# Fitting a minibinder to a DinB family protein

How does a helical binder hold on to a surface made largely of loops? This site on a DinB family protein from Algoriphagus mixes nonpolar side chains, which favor burial, with exposed backbone groups, which are costly to remove from water unless they find new partners.

Target sequence: MKEAMLEMLVQAELTSSNLQQVQDEHWNWKLNAESNSIGFILLHMGEIVNLFGTFFEIPTEVQNTTMGFEDNGQGKDIQASKALIKKGFSNLKDLIESSEEEYWKGIIFTPFFGEVSRFRLFSHILFHHFHHSGQISAIMKKGREIE

Starting minibinder, 75 residues: NKEEKEAKAKLFTKLFEAQHLLNEILKKSSKESVKKKAVKAVRKHFSSIMKEPDPKEAVELVEELISELKKLLKQ

Predicted structure:
């Protein structure tokens, strides 16, 4: 299980190749006027990977400013959001390397997801990351700066 | 619609708070009865919170859970 989980993190890094192309100038690019910007989506990706670390008792000072919120320009600092994503995945990698397989098979109780295995929560974090990476890829290819 | 969006944002933020409180109880409490009460409170409220279509009402349900968890944390 540990080796497979580490390979999944490598895949997350490879799938994020379009994130490397995102620069500060792209922060307000959108598919249309009613969609979220790259900056908001990237910040949201960074916030969630750290906030969901709380299911694994990884402490964080990250606050939720995106989940459920309107895009009001939060996420202008693309490099800060990239650093936040790297921090969150680095914490997950360290936990996987330092934990036993039985930790990930363990069932926990969460007010957010109910009764769920830690591995399923880890999988959710990866699916969330891939989903939003795909949204950013679409905006990089077909989006534009909207006022 | 803006009021509904603000309630959704508050809902998710409160859910993260509830998770933190549960983690603190399970880590710090020396009383197994307190830990069991905390888990029971989460189970009791989870279905109602997730099934509530009105985010303002869902926030109230999460706030009730948070109040219970804070009380248990002091024990």

The binder's first helix lies across the target's helical L51–F55 patch and its N64–E70 loop. The second helix meets the target's F109–G114 loop, which the first also touches. All structures and binding effects here are computed rather than measured. Each candidate is made from, and compared with, the best design so far, called the reference.

## 1. F12I and A18I

The binder with F12I and A18I is a predicted hit comparable to the reference. In the first helix, I12 keeps phenylalanine's contact with target M67 but loses G68, while I18 meets target P111 as alanine does. Both positions stay nonpolar, which may explain the tolerance. The starting design remains the reference.

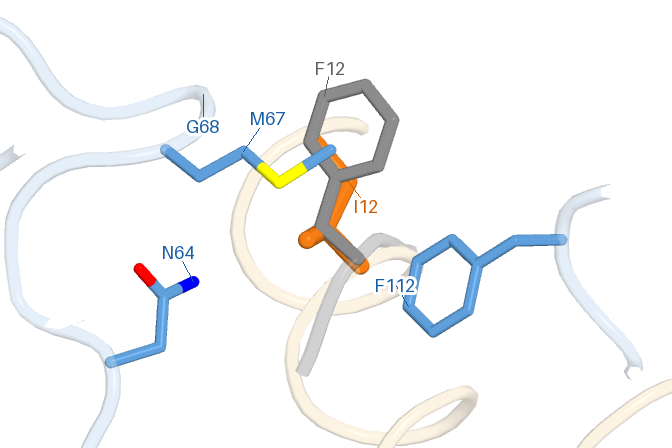
F12I, with the old side chain in gray, the new one in orange, and target N64, M67, G68 and F112 in blue. These views use one predicted model apiece and draw its polar contacts as dashes; the discussion ignores those that don't recur across predictions.

## 2. L15D and F46T

With L15D and F46T, the binder is expected to rank alongside the reference. D15 retains leucine's contacts with target P111 and F112 and adds a hydrogen bond to the F112 backbone. In the second helix, F46 spans target P111–G114, whereas T46 reaches only G114. Gain and loss may cancel, and neither mutation is kept.

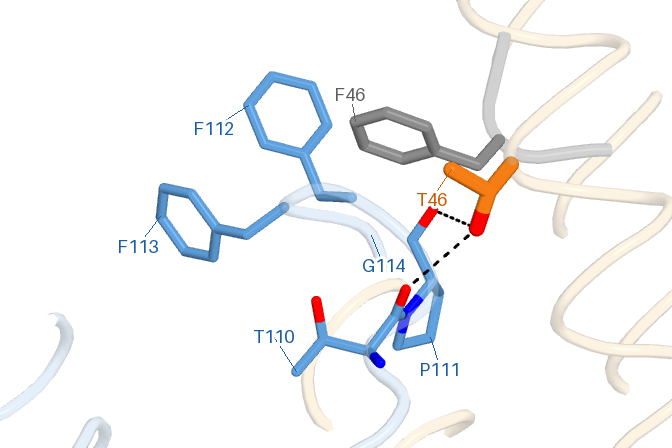
F46T beside target residues T110 through G114.

## 3. R43K and M50H

Relative to the reference, the candidate with R43K and M50H is predicted to bind far better. Both lie in the second helix. K43 rests against target F109, as arginine does. M50 only grazes target P111 and F112, but H50 hydrogen-bonds to the P111 backbone and lies against F112.

Histidine can cover a nonpolar surface with its ring while satisfying a backbone group, making it the likelier contributor, although the pair is not separated. This candidate becomes the reference.

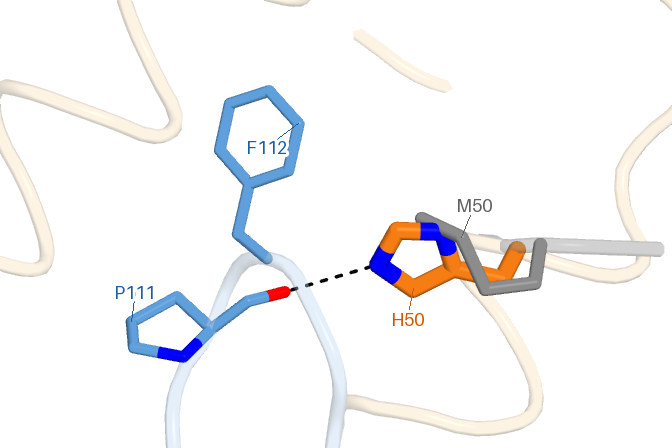
M50H beside target P111 and F112.

## 4. A9F and K43W

Placed in the reference, A9F and K43W cause a large unfavorable shift in predicted binding. Binder A9 sits against target G68 and F69, and binder K43 against target F109. The candidate cannot be positioned reliably, so crowding by the new rings is only a conjecture. Both mutations are dropped.

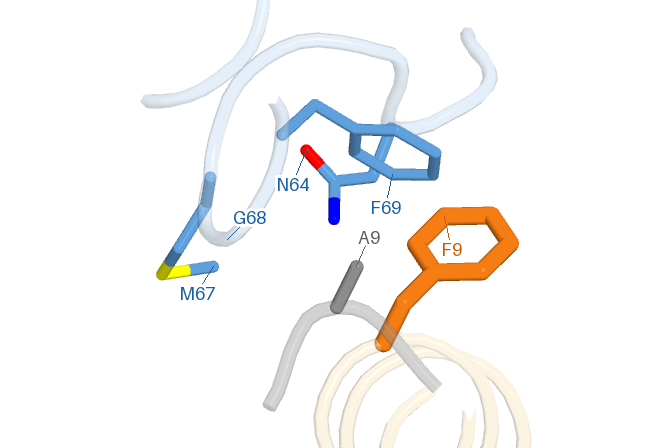
A9F with target N64, M67, G68 and F69.

## 5. V42M and K43T

With V42M and K43T, affinity is expected to decrease greatly. Binder V42 touches target F109, T110 and P111, but the longer methionine finds no lasting contact. T43 only brushes target F109, probably because it lacks lysine's reach. The second helix appears to lose part of its grip, and the reference stands.

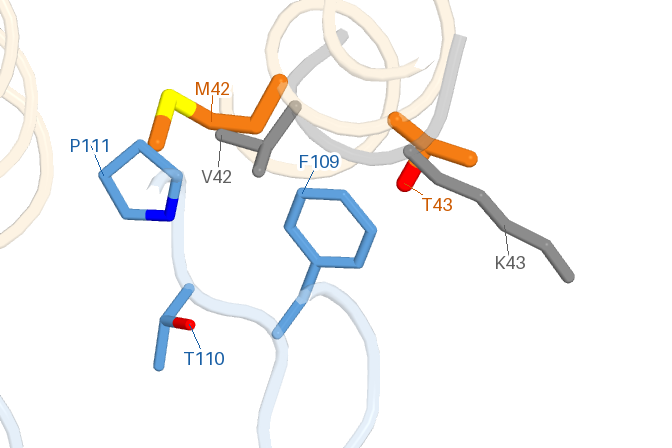
V42M and K43T beside target F109, T110 and P111.

## 6. A9Y and F16K

For A9Y and F16K, the predicted direction of binding is steeply downward. In the reference, A9 adjoins target G68 and F69, and F16 nestles among target L51, F52, N64, M67 and F112. No dependable placement emerges for the candidate. Burying a charge among these mostly nonpolar groups should be costly, and tyrosine may crowd the loop. Neither is retained.

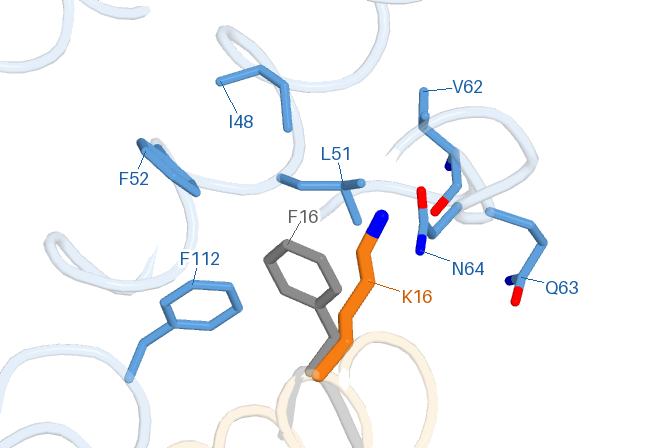
F16K, with the variant laid onto the earlier design's pose, near target I48, L51, F52, N64 and F112.

## 7. V39Y and H50I

The binder with V39Y and H50I is a far weaker predicted hit than the reference. Position 39, in the second helix, contacts target F109 with either side chain. I50, however, loses histidine's bond to the target P111 backbone and its contact with F112. An aliphatic side chain cannot make that bond, a plausible cause of the decline. The reference is unchanged.

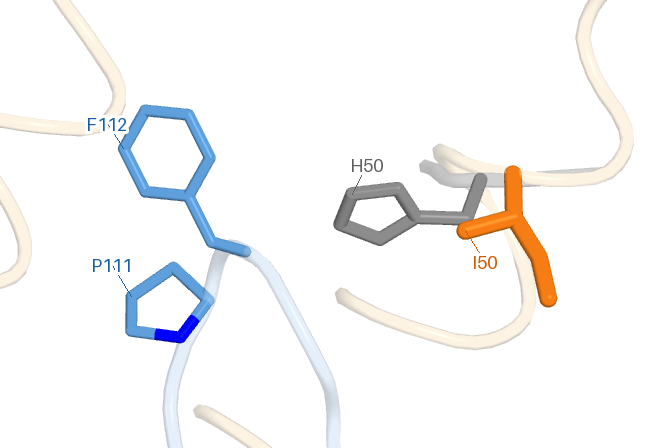
H50I beside target P111 and F112.

## 8. F12V and K43L

With F12V and K43L, the binder is predicted to rank far below the reference. Binder F12 covers target M67, G68 and F112, while valine reaches only M67, and binder T13 loses its hydrogen bond to target N64. L43 keeps target F109 and adds G114. The losses point toward position 12, where valine may be too small even though isoleucine is tolerated in candidate 1. The pair is discarded.

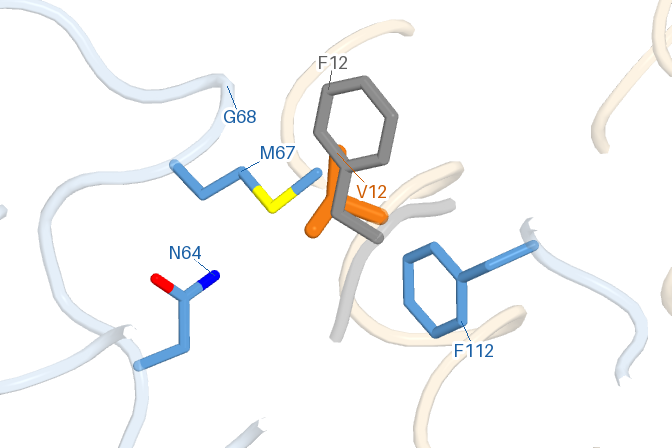
F12V with target N64, M67, G68 and F112.

## 9. T13Y and Q19V

Relative to the reference, the candidate with T13Y and Q19V binds far worse in the prediction. Y13 still hydrogen-bonds to target N64, through its backbone. Binder Q19 contacts target T54, F55 and P111, whereas V19 exchanges T54 for F109 and T110. The binder shifts, and its N23 loses a bond to the target T54 backbone. This rearrangement obscures each first-helix mutation's share, and neither is kept.

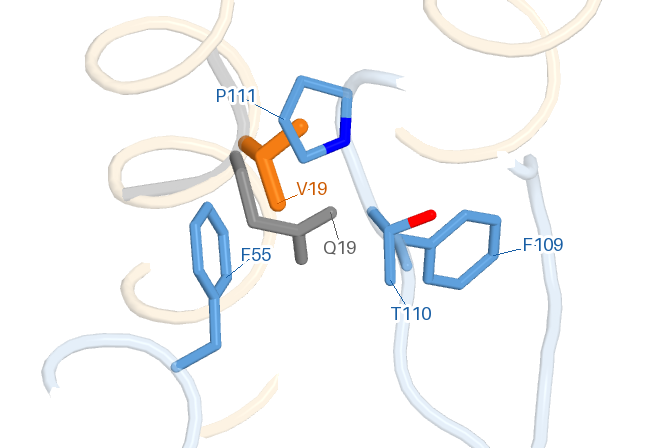
Q19V, with the old binder laid onto the new pose, near target F55, F109, T110 and P111.

## 10. A9M and F46I

Introducing A9M and F46I shifts modelled binding sharply for the worse. M9 keeps alanine's contact with target F69 but loses G68. I46 touches target T110 and G114, giving up the ring's contacts with P111 and F113. Binder T13 also loses its bond to target N64. Disturbing both loops seems to outweigh a new bond from binder H50 to the target F112 backbone, and the reference stays.

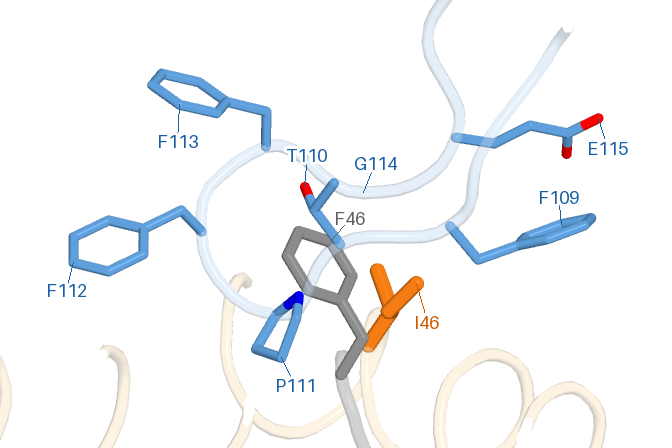
F46I beside target residues F109 through E115.

## 11. A9G and L15V

Given A9G and L15V, affinity is expected to increase. Where alanine rests on target G68 and F69, G9 forms a backbone-to-backbone hydrogen bond with G68, perhaps because removing the methyl group allows a closer approach. V15 preserves leucine's contacts with target P111 and F112. Binder F46 also gains target F55 and F109, and binder I49 gains target P111. Both mutations enter the new reference, their separate effects unknown.

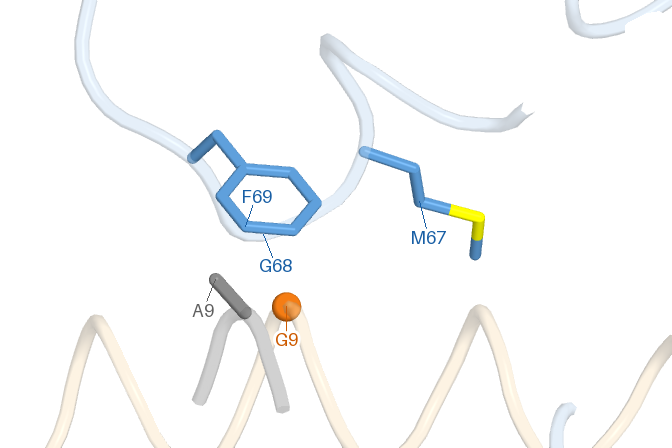
A9G beside target M67, G68 and F69.

## 12. F46W and I49M

For F46W and I49M, predicted binding moves downward. W46 retains target F109, T110 and P111 but loses F55, while M49 touches target P111 as isoleucine does. The larger ring may fit less well between the target's helix and loop. Neither mutation is carried forward.

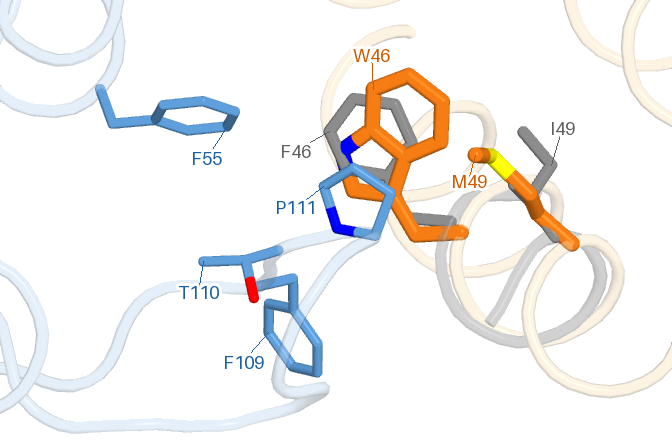
F46W and I49M with target F55, F109, T110 and P111.

## 13. K5G and K43E

The binder with K5G and K43E is computed to be about as strong a hit as the reference. Early in the first helix, G5 gives up lysine's contact with target E70 and merely skims G68. E43 still leans on target F109 despite the reversed charge. Neither positive charge appears essential, and the reference is retained.

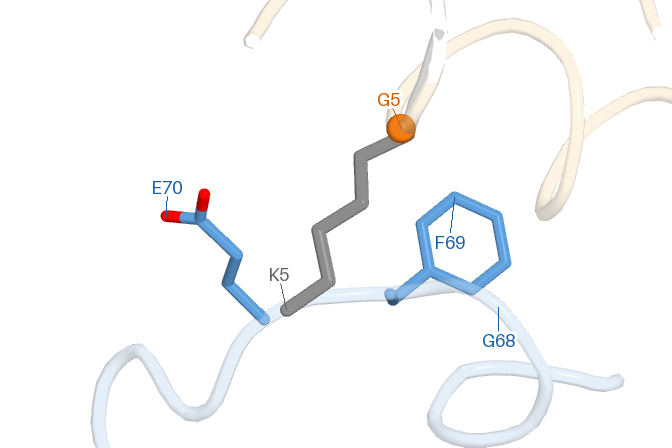
K5G near target G68, F69 and E70.

## 14. K43R and H45Y

With K43R and H45Y, the binder's predicted rank is level with the reference, which stays in place. R43 maintains the contact with target F109, and position 45 has no persistent target contact before or after. Restoring arginine at little apparent cost supports the inference that H50 drives the gain in candidate 3.

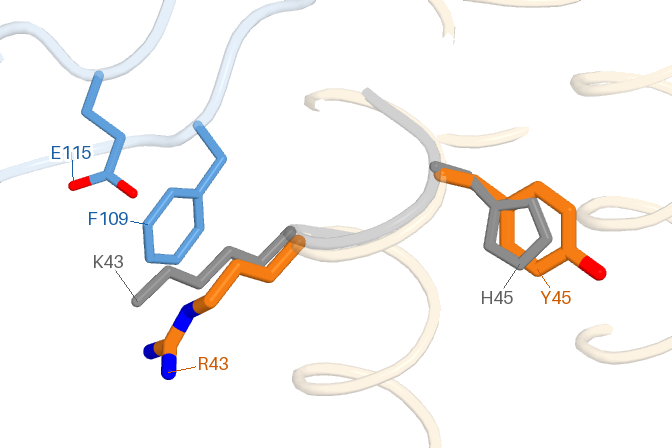
K43R and H45Y with target F109 and E115.

## 15. T13M and H50L

Compared with the reference, the candidate with T13M and H50L is expected to bind far worse. M13 trades threonine's hydrogen bond to target N64 for contact with F69. L50 touches target P111 and F112 but loses F113, G114 and histidine's bond to the P111 backbone. Binder G9's bond to target G68 also disappears. Nonpolar contact seems a poor substitute for these bonds, and the pair is rejected.

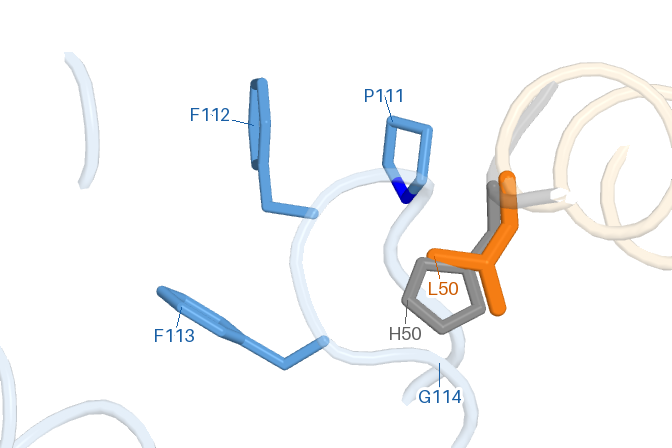
H50L beside target P111, F112, F113 and G114.

## 16. G9D and N23L

G9D and N23L, placed in the reference, shift predicted binding unfavorably. D9 loses the backbone bond to target G68 and scarcely meets that loop. L23 contacts target T54 and P59 as well as E57, but forfeits asparagine's bond to the T54 backbone. New hydrogen bonds from binder Q19 to target T54 apparently do not compensate, so the reference holds.

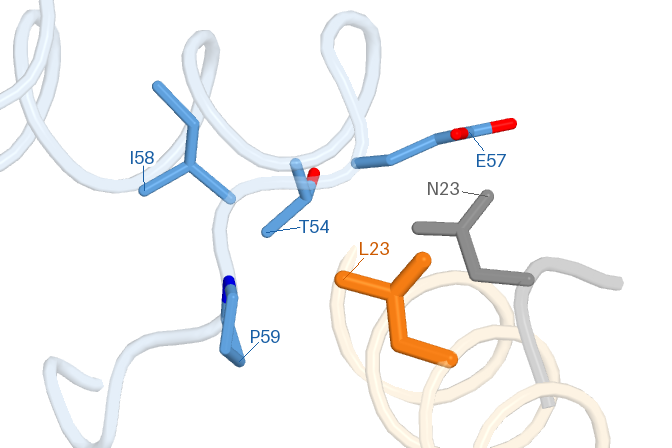
N23L beside target T54, E57, I58 and P59.

## 17. Q19N and F46V

With Q19N and F46V, affinity is predicted to decrease. N19 keeps glutamine's contacts with target T54 and F55 and adds a hydrogen bond to T54. V46 stays on target F109, T110 and P111 but loses F55, as does binder F16. Binder G9's bond to target G68 is also lost. Poorer coverage of target F55 may contribute, and neither mutation is adopted.

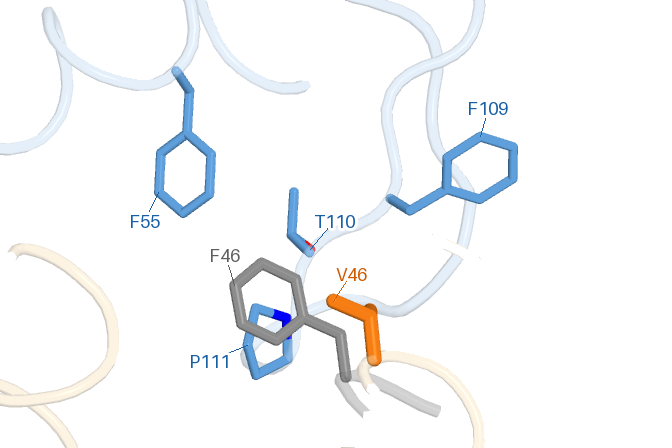
F46V with target F55, F109, T110 and P111.

## What this target wants

The best design is candidate 11, carrying A9G, L15V, R43K and M50H. It is predicted to bind far better than the start, and its interface is modelled with confidence.

Final sequence: NKEEKEAKGKLFTKVFEAQHLLNEILKKSSKESVKKKAVKAVKKHFSSIHKEPDPKEAVELVEELISELKKLLKQ

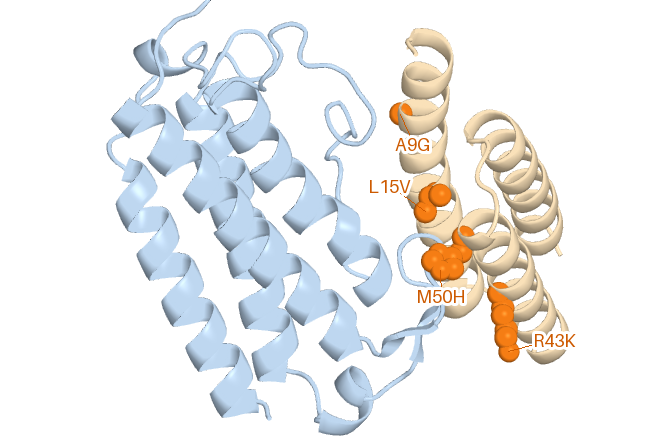
The final complex, with the target in pale blue, the binder in pale orange, and side chains that differ from the start as orange spheres.

The predictions favor a nonpolar center flanked by hydrogen bonds, although paired mutations make each preference an inference. The clearest preference is for histidine at binder position 50, bonded to the target P111 backbone. Glycine at 9 meets the target G68 backbone, threonine at 13 bonds to target N64, and asparagine at 23 bonds to the target T54 backbone, with glutamine at 19 alongside.

In the center, the models favor phenylalanine at binder positions 12, 16 and 46, the latter two sharing target F55, while binder V15 and I49 cover target P111. The rings at 12 and 46 are not absolute requirements, since early candidates with I12 or T46 hold level. Binder position 43 accepts lysine, arginine or glutamate against target F109, suggesting that a long, flexible side chain matters more than the sign of its charge.

The predictions disfavor candidates with bulk or charge at binder position 9, lysine at 16, methionine at 42, or aliphatic replacements for the hydrogen-bonding side chains, above all H50.